The starting design is a nanobody of 125 residues, modelled against the large ribosomal subunit protein uL29 from the Parcubacteria group.

Target sequence: MVFMEYKELKNKSEKELQKLLEDWRNHLRDLRFKASSDQLKNVREIRQTRKNIAQVLFLLGGKKLEKKS

Starting nanobody: QVQLVETGGGLVQAGGSLRLSCAASGRTISNYDMAWFRQAPGTEREFVALISTDGDANYADSVKGRFVISRDNDKNMAYLQMNSLKSEDTAIYYCGAVLVRDDDDYDDDDLYVYWGQGTQVTVSS

The predicted pose of the binder on its target:
């Protein structure tokens, strides 16, 4: 999993963003499990994965706000 | 529930500085990633900066070297220091908070993304 910039993510469809979110959440869960097992070499990847998730959530939150009436 | 209120906006001359504040209430922000976005009339909302729970920051290319995002979890605040302001920085600036979870269970009552009402920043030439 690599860092993706916000400008790359904002052009993706809602379906693509939901799939990325699911994949990144699964990846984060695995990384955090390894970290709790005293395998701290993944700290940078955890940070990167969290940033990716945060950006997608902000994008999905914006799209949901537009649908409210 | 998290409520966010932005302050510190205003009118400033090009080359000047402003410091935006984002006051959170309802919950502590210690588990939330905090971000600033901005929107000028007739444009889409644009990412400005993100600060992770551990203080690691990321910036849009257009603001790197000029803006600094920070957080103070004890005061439940996030900040955006804006230096060397340009007319193209004129926008409404929004504070955002997001809870990054490692599971797909969204049946909790908590929302994952919160937005403030925005604060106007106007940079005059």
């Amino acid at each position: 999993m690599v860092f993706m910039e916000y400008k790359e993510l904002k052009n993706k469809s809602e379906k693509e963003l939901q799939k990325l979110l699911e994949d990144w959440r699964n990846h984060l869960r695995d990384l955090r499990f390894k970290a709790s097992s005293d395998q701290l070499k993944n700290v940078r990847e955890i940070r990167q994965t969290r940033k990716n998730i945060a950006q997608v959530l902000f994008l999905l939150g914006g799209k949901k706000l537009e649908k409210k009436s | 529930q998290v409520q966010l209120v932005e302050t510190g906006g205003g009118l400033v001359q090009a080359g000047g500085s402003l410091r935006l504040s984002c006051a959170a209430s309802g919950r502590t922000i210690s588990n939330y990633d905090m971000a600033w976005f901005r929107q000028a009339p007739g444009t889409e909302r644009e990412f400005v900066a993100l600060i992770s729970t551990d203080g690691d920051a990321n910036y849009a290319d257009s603001v790197k070297g000029r803006f600094v995002i920070s957080r103070d979890n004890d005061k439940n605040m996030a900040y955006l220091q804006m230096n060397s302001l340009k007319s193209e920085d004129t926008a409404i600036y929004y504070c955002g908070a997001v809870l990054v979870r490692d599971d797909d269970d969204y049946d909790d009552d908590d929302l994952y993304v919160y937005w403030g009402q925005g604060t106007q920043v106007t940079v005059s030439s």

Residues are numbered sequentially along each chain, without an antibody numbering scheme. The nanobody lies against the target's helices using all three CDR loops and part of its framework. Its Val98, Val100 and Val113 share a patch formed by the target's Ile53, Ala54, Leu57 and Phe58, while framework Phe37, Phe47 and Trp115 meet the target's Tyr6 or Phe58. Its Asp33, Asp54 and Asp102 form salt bridges with target Arg50, Arg47 and Arg32, respectively.

Every structure and binding effect here comes from computer prediction, not from laboratory measurement. Each mutant is built from the parent sequence, meaning the best nanobody so far, and compared with it.

## Positions 33 and 103

In CDR1, Asp33 pairs with the target's Arg50, and in CDR3, Asp103 grazes target Arg25 and Arg29. Do Asp33His and Asp103Glu leave binding better or worse?

Worse, by prediction, and the mutant has no reliable placement on the target. Losing the salt bridge may contribute, since histidine cannot supply the negative charge, but the two mutations cannot be separated.

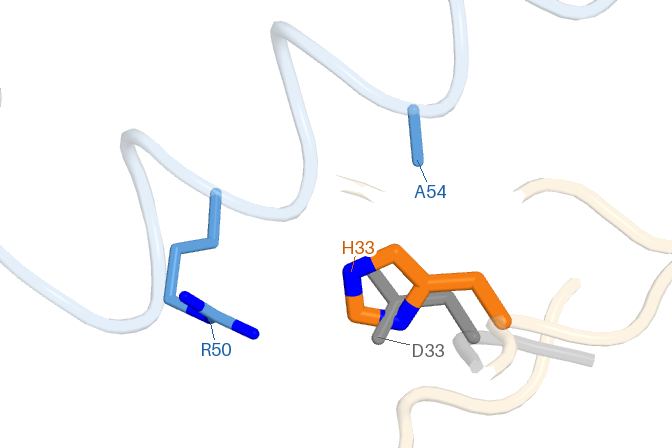
Asp33His near target Arg50 and Ala54, with the old side chain gray, the new one orange and the target's residues blue. In every panel, a dashed line is a polar contact in that particular model; the text goes by what most predictions agree on, which may be fewer bonds.

## Positions 54, 98 and 113

Asp54 pairs with target Arg47. Val98 rests on target Ala54, Leu57 and Phe58, and Val113 shares the last two. Are Asp54Ser, Val98Ser and Val113Leu bad news for binding?

Yes, predicted binding suffers badly, and the pose becomes uncertain. Removing a charge pair and putting a hydroxyl on a greasy patch are both plausible costs.

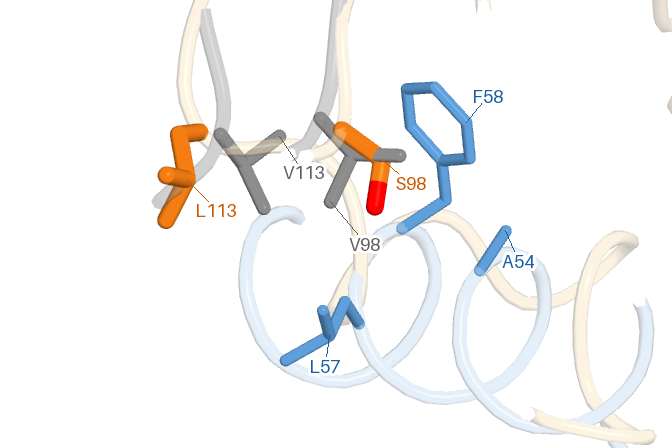
Val113Leu and Val98Ser, laid onto the parent's pose, with target Ala54, Leu57 and Phe58.

## Positions 97, 103 and 113

Ala97 only brushes target Phe58, Asp103 grazes two target arginines, and Val113 sits on target Leu57 and Phe58. What would you anticipate from Ala97Gly, Asp103Tyr and Val113Ile?

A steep predicted decline, without a trustworthy pose. Glycine may loosen the base of CDR3, and tyrosine removes an acid near a positive surface, though neither is tested alone.

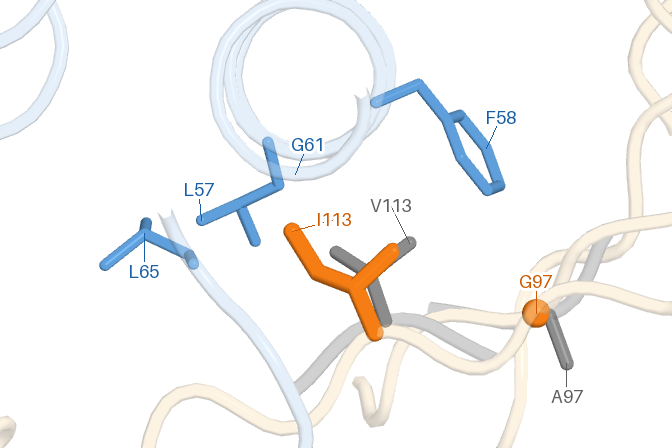
Val113Ile and Ala97Gly beside target Leu57, Phe58, Gly61 and Leu65.

## Positions 104 and 106

Asp104 lightly touches target Arg25 and Arg29, and Tyr106 hydrogen-bonds to that same Arg25. Is binding better or worse with Asp104Ile and Tyr106Leu?

It is predicted to be worse, and the binding geometry is unclear. Neither new side chain can hydrogen-bond, so the target's arginines probably lose polar partners.

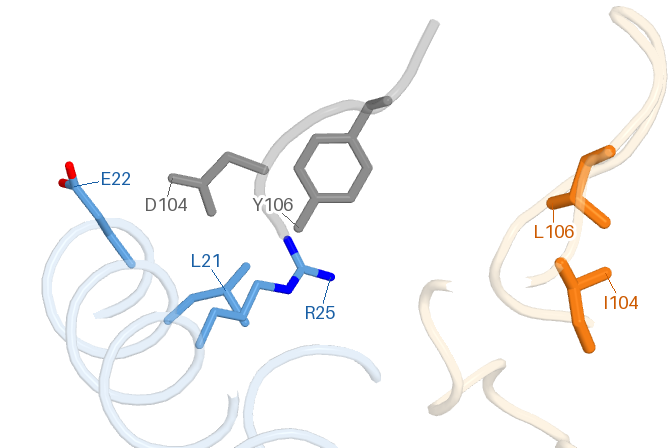
Asp104Ile and Tyr106Leu, overlaid on the parent's pose, near target Leu21, Glu22 and Arg25.

## Positions 56, 97 and 100

Asp56 skims target Arg47, Ala97 skims target Phe58, and Val100 nestles against target Arg50, Ile53 and Ala54. Do Asp56Thr, Ala97Leu and Val100Phe spell trouble?

Yes, computed binding falls sharply, and no dependable pose emerges. Two much larger side chains may overcrowd the interface, and another acid is gone.

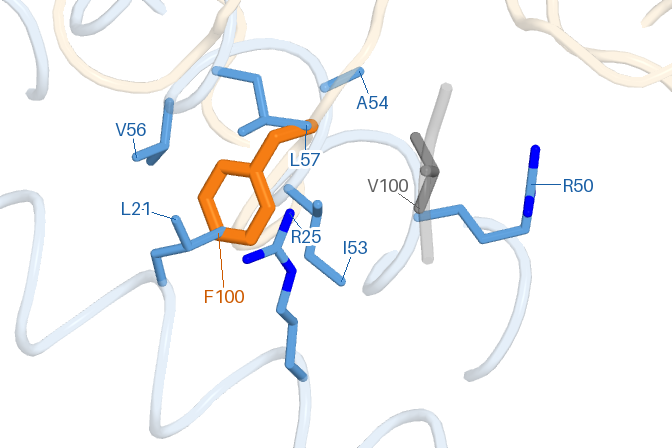
Val100Phe, laid onto the parent's pose, among target residues including Arg25, Arg50, Ile53, Ala54 and Leu57.

## Positions 101 and 113

Arg101 makes a backbone hydrogen bond to target Arg25, while Val113 covers target Leu57 and Phe58. What would you expect from Arg101Met with Val113Leu?

A predicted decline. Met101 lies against target Leu28 and Arg29, and Leu113 keeps valine's partners, but the nanobody shifts. Its Phe37 and Phe47 leave target Tyr6, and its Ala35 leaves target Phe58. New contacts from its Arg45 to those two residues, and from its Phe47 to target Gln55, apparently fail to compensate.

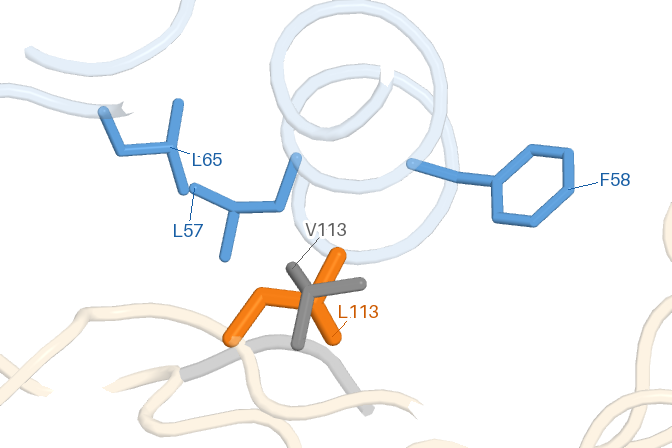
Val113Leu against target Leu57, Phe58 and Leu65.

## Position 50

The nanobody's Leu50, in CDR2, leans on target Lys51 and Ala54. Does Leu50Ile leave binding better or worse?

Neither: predicted binding is about equal. Ile50 keeps only target Lys51, while the nanobody's Asn58 gains a hydrogen bond to that lysine and its Tyr112 reaches target Leu57. These small changes seem to cancel, and leucine stays.

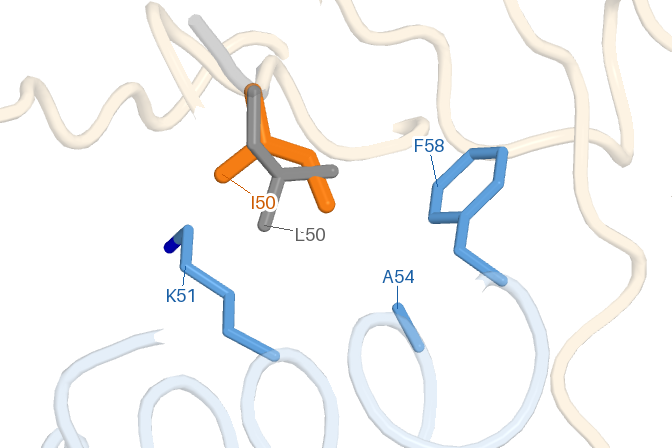
Leu50Ile beside target Lys51, Ala54 and Phe58.

## Positions 33 and 98

Asp33 pairs with target Arg50, and Val98 sits on target Ala54, Leu57 and Phe58. Are Asp33Pro and Val98Thr bad news?

Yes, predicted binding drops a long way, and the pose is in doubt. Proline may distort CDR1, while threonine, although shaped like valine, brings a hydroxyl to a nonpolar surface. Either could be responsible.

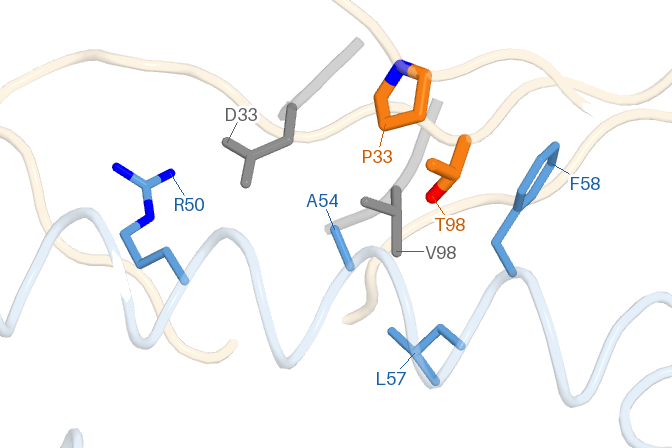
Val98Thr and Asp33Pro with target Arg50, Ala54, Leu57 and Phe58.

## Positions 52 and 96

Ser52 has no lasting contact with the target, and Gly96 is just within reach of target Phe58. If you tried Ser52Gly and Gly96Val, what would you anticipate?

A large predicted decline, with no convincing placement. The contacts explain little here, but adding or removing glycine may disturb the shape of the loops.

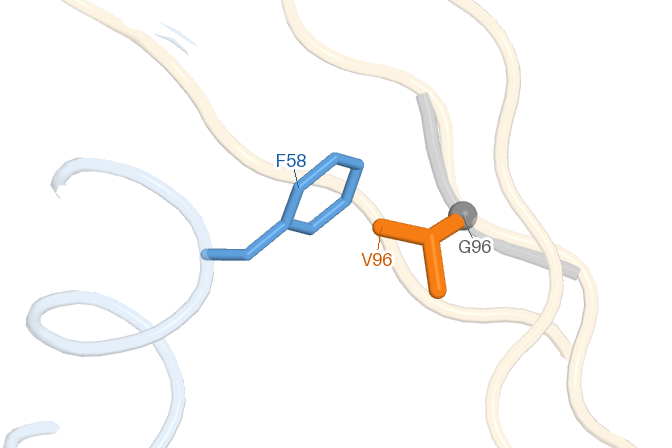
Gly96Val, overlaid on the parent's pose, near target Phe58.

## Positions 58 and 102

Asn58 touches target Lys51. Asp102 lies against target Leu28 and Arg29, with a backbone hydrogen bond to the latter and a salt bridge to target Arg32. With Asn58Trp and Asp102Glu, does the nanobody hold the target more tightly or less tightly than the parent sequence does?

More tightly, by prediction, and both mutations enter the parent sequence. Trp58 spreads across target Arg47, Gln48 and Lys51. Glu102 keeps aspartate's interactions and also lies along target Arg32, while the nanobody's Tyr112 reaches target Leu57. A broad ring suits the long stems of arginine and lysine, and glutamate adds reach without losing charge, so both may help.

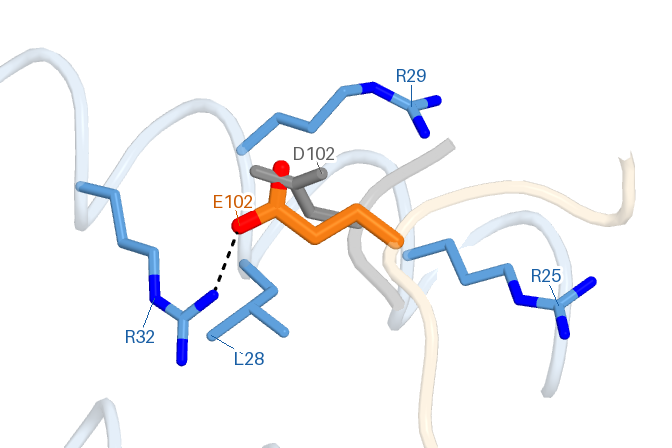
Asp102Glu among target Arg25, Leu28, Arg29 and Arg32.

## Position 33

Asp33 still forms its salt bridge with target Arg50. Is Asp33Phe bad news for binding?

No, it is good news: predicted binding rises, and the mutation is kept. Phe33 rests against target Arg50 and Ala54, and the nanobody's Thr53 and Asp54 now give that arginine a hydrogen bond and a salt bridge. The likely benefit is that the ring adds packing while CDR2 takes over the charge pairing.

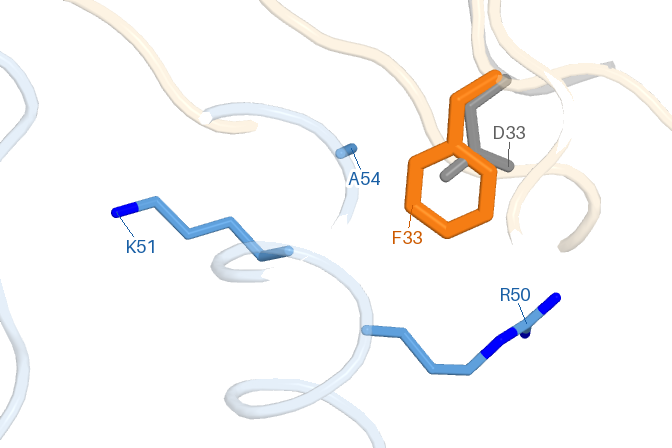
Asp33Phe beside target Arg50, Lys51 and Ala54.

## Position 101

Arg101 holds target Arg25 through a backbone hydrogen bond. What would you expect from reversing its charge with Arg101Glu?

Essentially no predicted change, so the parent sequence stands. Glu101 forms salt bridges with target Arg32 and Arg50, but the backbone bond disappears and the nanobody's Glu102 loses target Leu28. The gains may simply offset the losses, especially as exposed salt bridges compete with water.

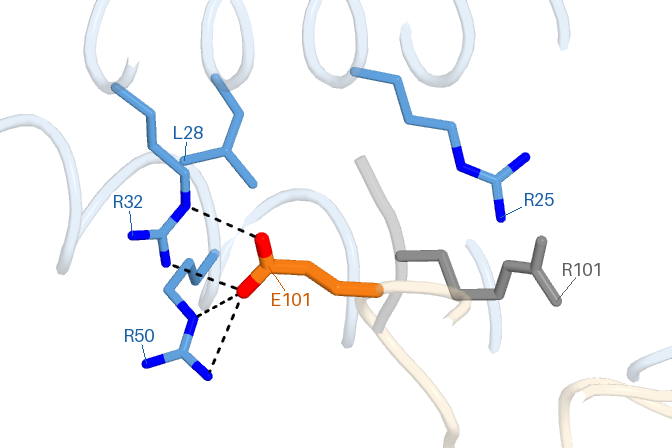
Arg101Glu with target Arg25, Leu28, Arg32 and Arg50.

## Position 112

In the current parent sequence, Tyr112 makes no consistent contact with the target. Is binding better or worse with Tyr112His?

Neither, as the prediction is much the same. Histidine finds no regular partner either, which probably explains the indifference. Tyrosine stays.

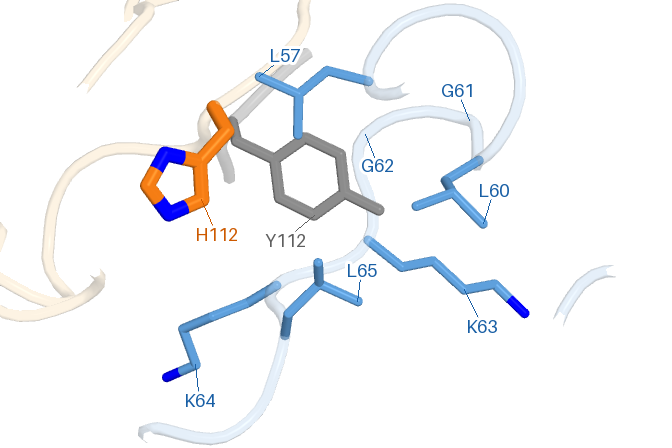
Tyr112His near target Leu57 and the stretch from Leu60 to Leu65.

## Positions 99, 100 and 101

Leu99 grazes target Leu57, Val100 meets target Arg50, Ile53 and Ala54, and Arg101's backbone bonds to target Arg25. Do Leu99Ile, Val100Ile and Arg101Glu hurt binding?

No, predicted binding improves, and all three are carried forward. Ile99 remains marginal. Ile100 keeps valine's partners, adds target Leu57 and makes a backbone hydrogen bond to target Arg25, while Glu101 pairs with target Arg32.

The pose shifts too. The nanobody's Ala57 gains a backbone bond to target Arg47, and its Glu102 leaves target Leu28, meets target Arg25 and forms a salt bridge with target Arg29. Since Arg101Glu alone looks neutral, fuller packing by Ile100 is a plausible cause, but the gain belongs to the trio.

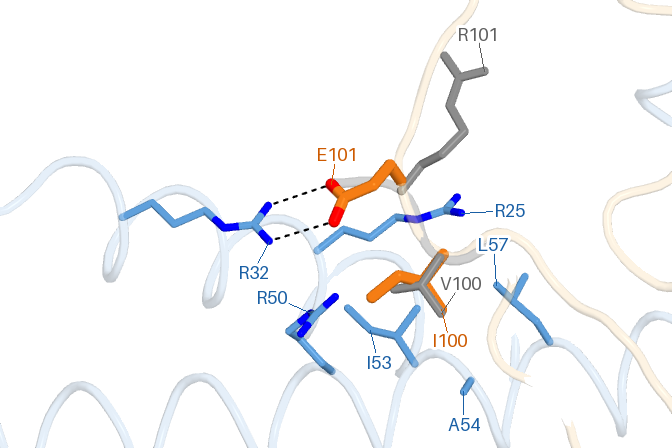
Val100Ile and Arg101Glu with target Arg25, Arg32, Arg50, Ile53, Ala54 and Leu57.

## Position 33 with aspartate

Phe33 lies against target Arg50 and Ala54. What would you anticipate from Phe33Asp, which restores the starting residue?

A large predicted decline. Asp33 regains its salt bridge with target Arg50, but the nanobody's Asp54 loses its own. The backbone bonds from Ala57 to target Arg47 and from Ile100 to target Arg25 also vanish. The ring appears to support contacts well beyond its own.

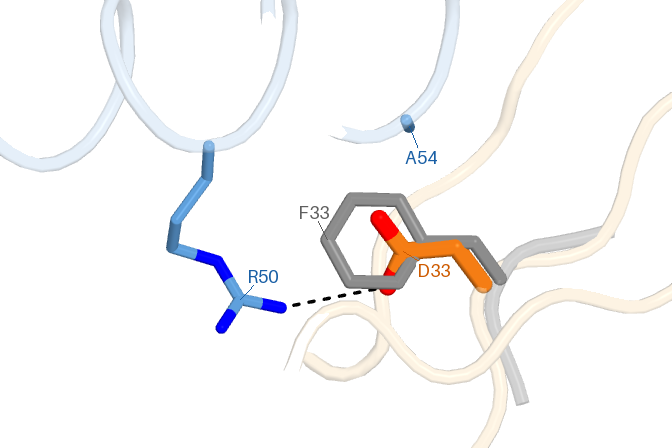
Phe33Asp next to target Arg50 and Ala54.

## Positions 31 and 58

Asn31 has no regular partner on the target, while Trp58 covers target Arg47 and Lys51. Do Asn31Phe and Trp58Asn leave binding better or worse?

Far worse, by prediction. Phe31 finds no partner, and Asn58 reaches only target Lys51. The nanobody shifts, losing the backbone bonds of Ala57 and Ile100 and a salt bridge between its Glu44 and target Lys10. Loss of the tryptophan is the likelier cause, although Phe31 could act indirectly.

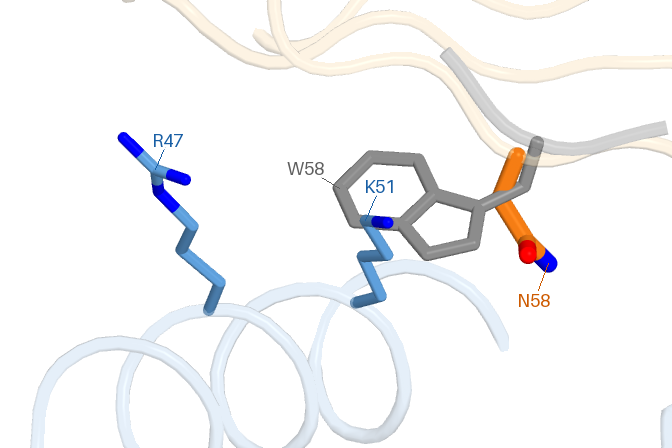
Trp58Asn beside target Arg47 and Lys51.

## Position 33 with leucine

Phe33 presses against target Arg50 and Ala54. Is Phe33Leu bad news for binding?

Yes, predicted binding suffers. Leu33 only brushes those two residues, and Ile100 loses its backbone bond to target Arg25. Being hydrophobic is apparently not enough: the site seems to favor the reach and flat face of phenylalanine.

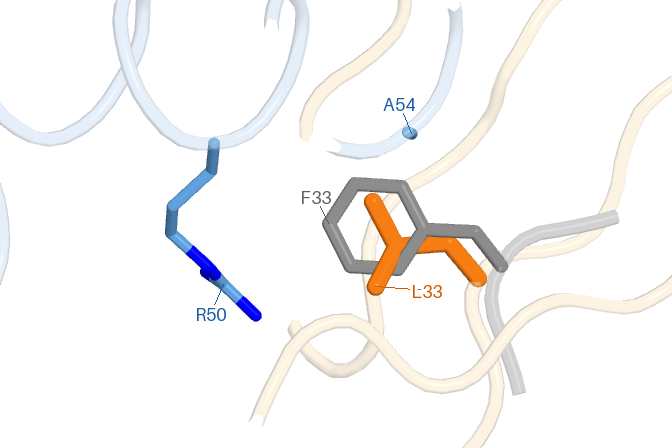
Phe33Leu near target Arg50 and Ala54.

## What this target wants

The best design carries Asp33Phe, Asn58Trp, Leu99Ile, Val100Ile, Arg101Glu and Asp102Glu. It is predicted to bind far better than the start, with a confidently modelled interface.

Final nanobody: QVQLVETGGGLVQAGGSLRLSCAASGRTISNYFMAWFRQAPGTEREFVALISTDGDAWYADSVKGRFVISRDNDKNMAYLQMNSLKSEDTAIYYCGAVIIEEDDDYDDDDLYVYWGQGTQVTVSS

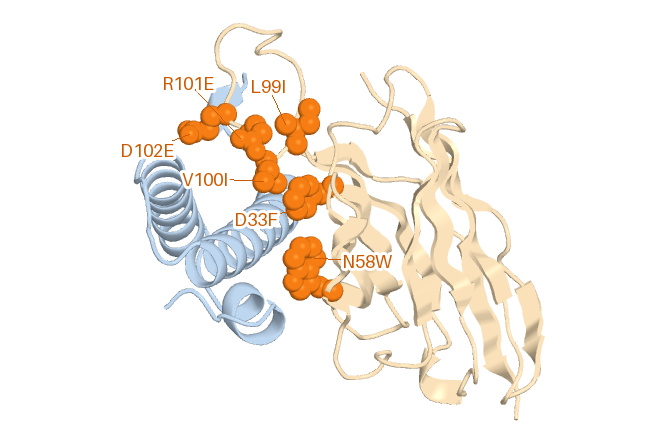
The whole final complex, with the target pale blue, the nanobody pale orange and the side chains that differ from the start as orange spheres.

The predictions favor a nonpolar center on the target's Ile53, Ala54, Leu57 and Phe58, covered by the nanobody's Val98, Ile100 and Val113. Its framework Phe37, Phe47 and Trp115 extend that cover over target Tyr6 and Phe58.

Along the target's basic side chains, they favor large, flat rings. The clearest case is Phe33 on target Arg50 and Ala54, where both aspartate and leucine do worse. Trp58 on target Arg47 and Lys51 has good support too, though only from paired mutations.

Around these, the favored design places acids: Glu44 at target Lys10, Asp54 at target Arg50, Asp56 at target Arg47, Glu101 at target Arg32 and Glu102 at target Arg29. An extra salt bridge alone does not assure a predicted gain. Nanobody positions 50 and 112 tolerate the conservative swaps tried.

The predictions argue against hydroxyls at nanobody position 98, a bulky ring at 100, changes at 96, 97 or 113, and stripping polar groups from 104 and 106. Each of these warnings comes from mutants with several changes, so none convicts a single residue.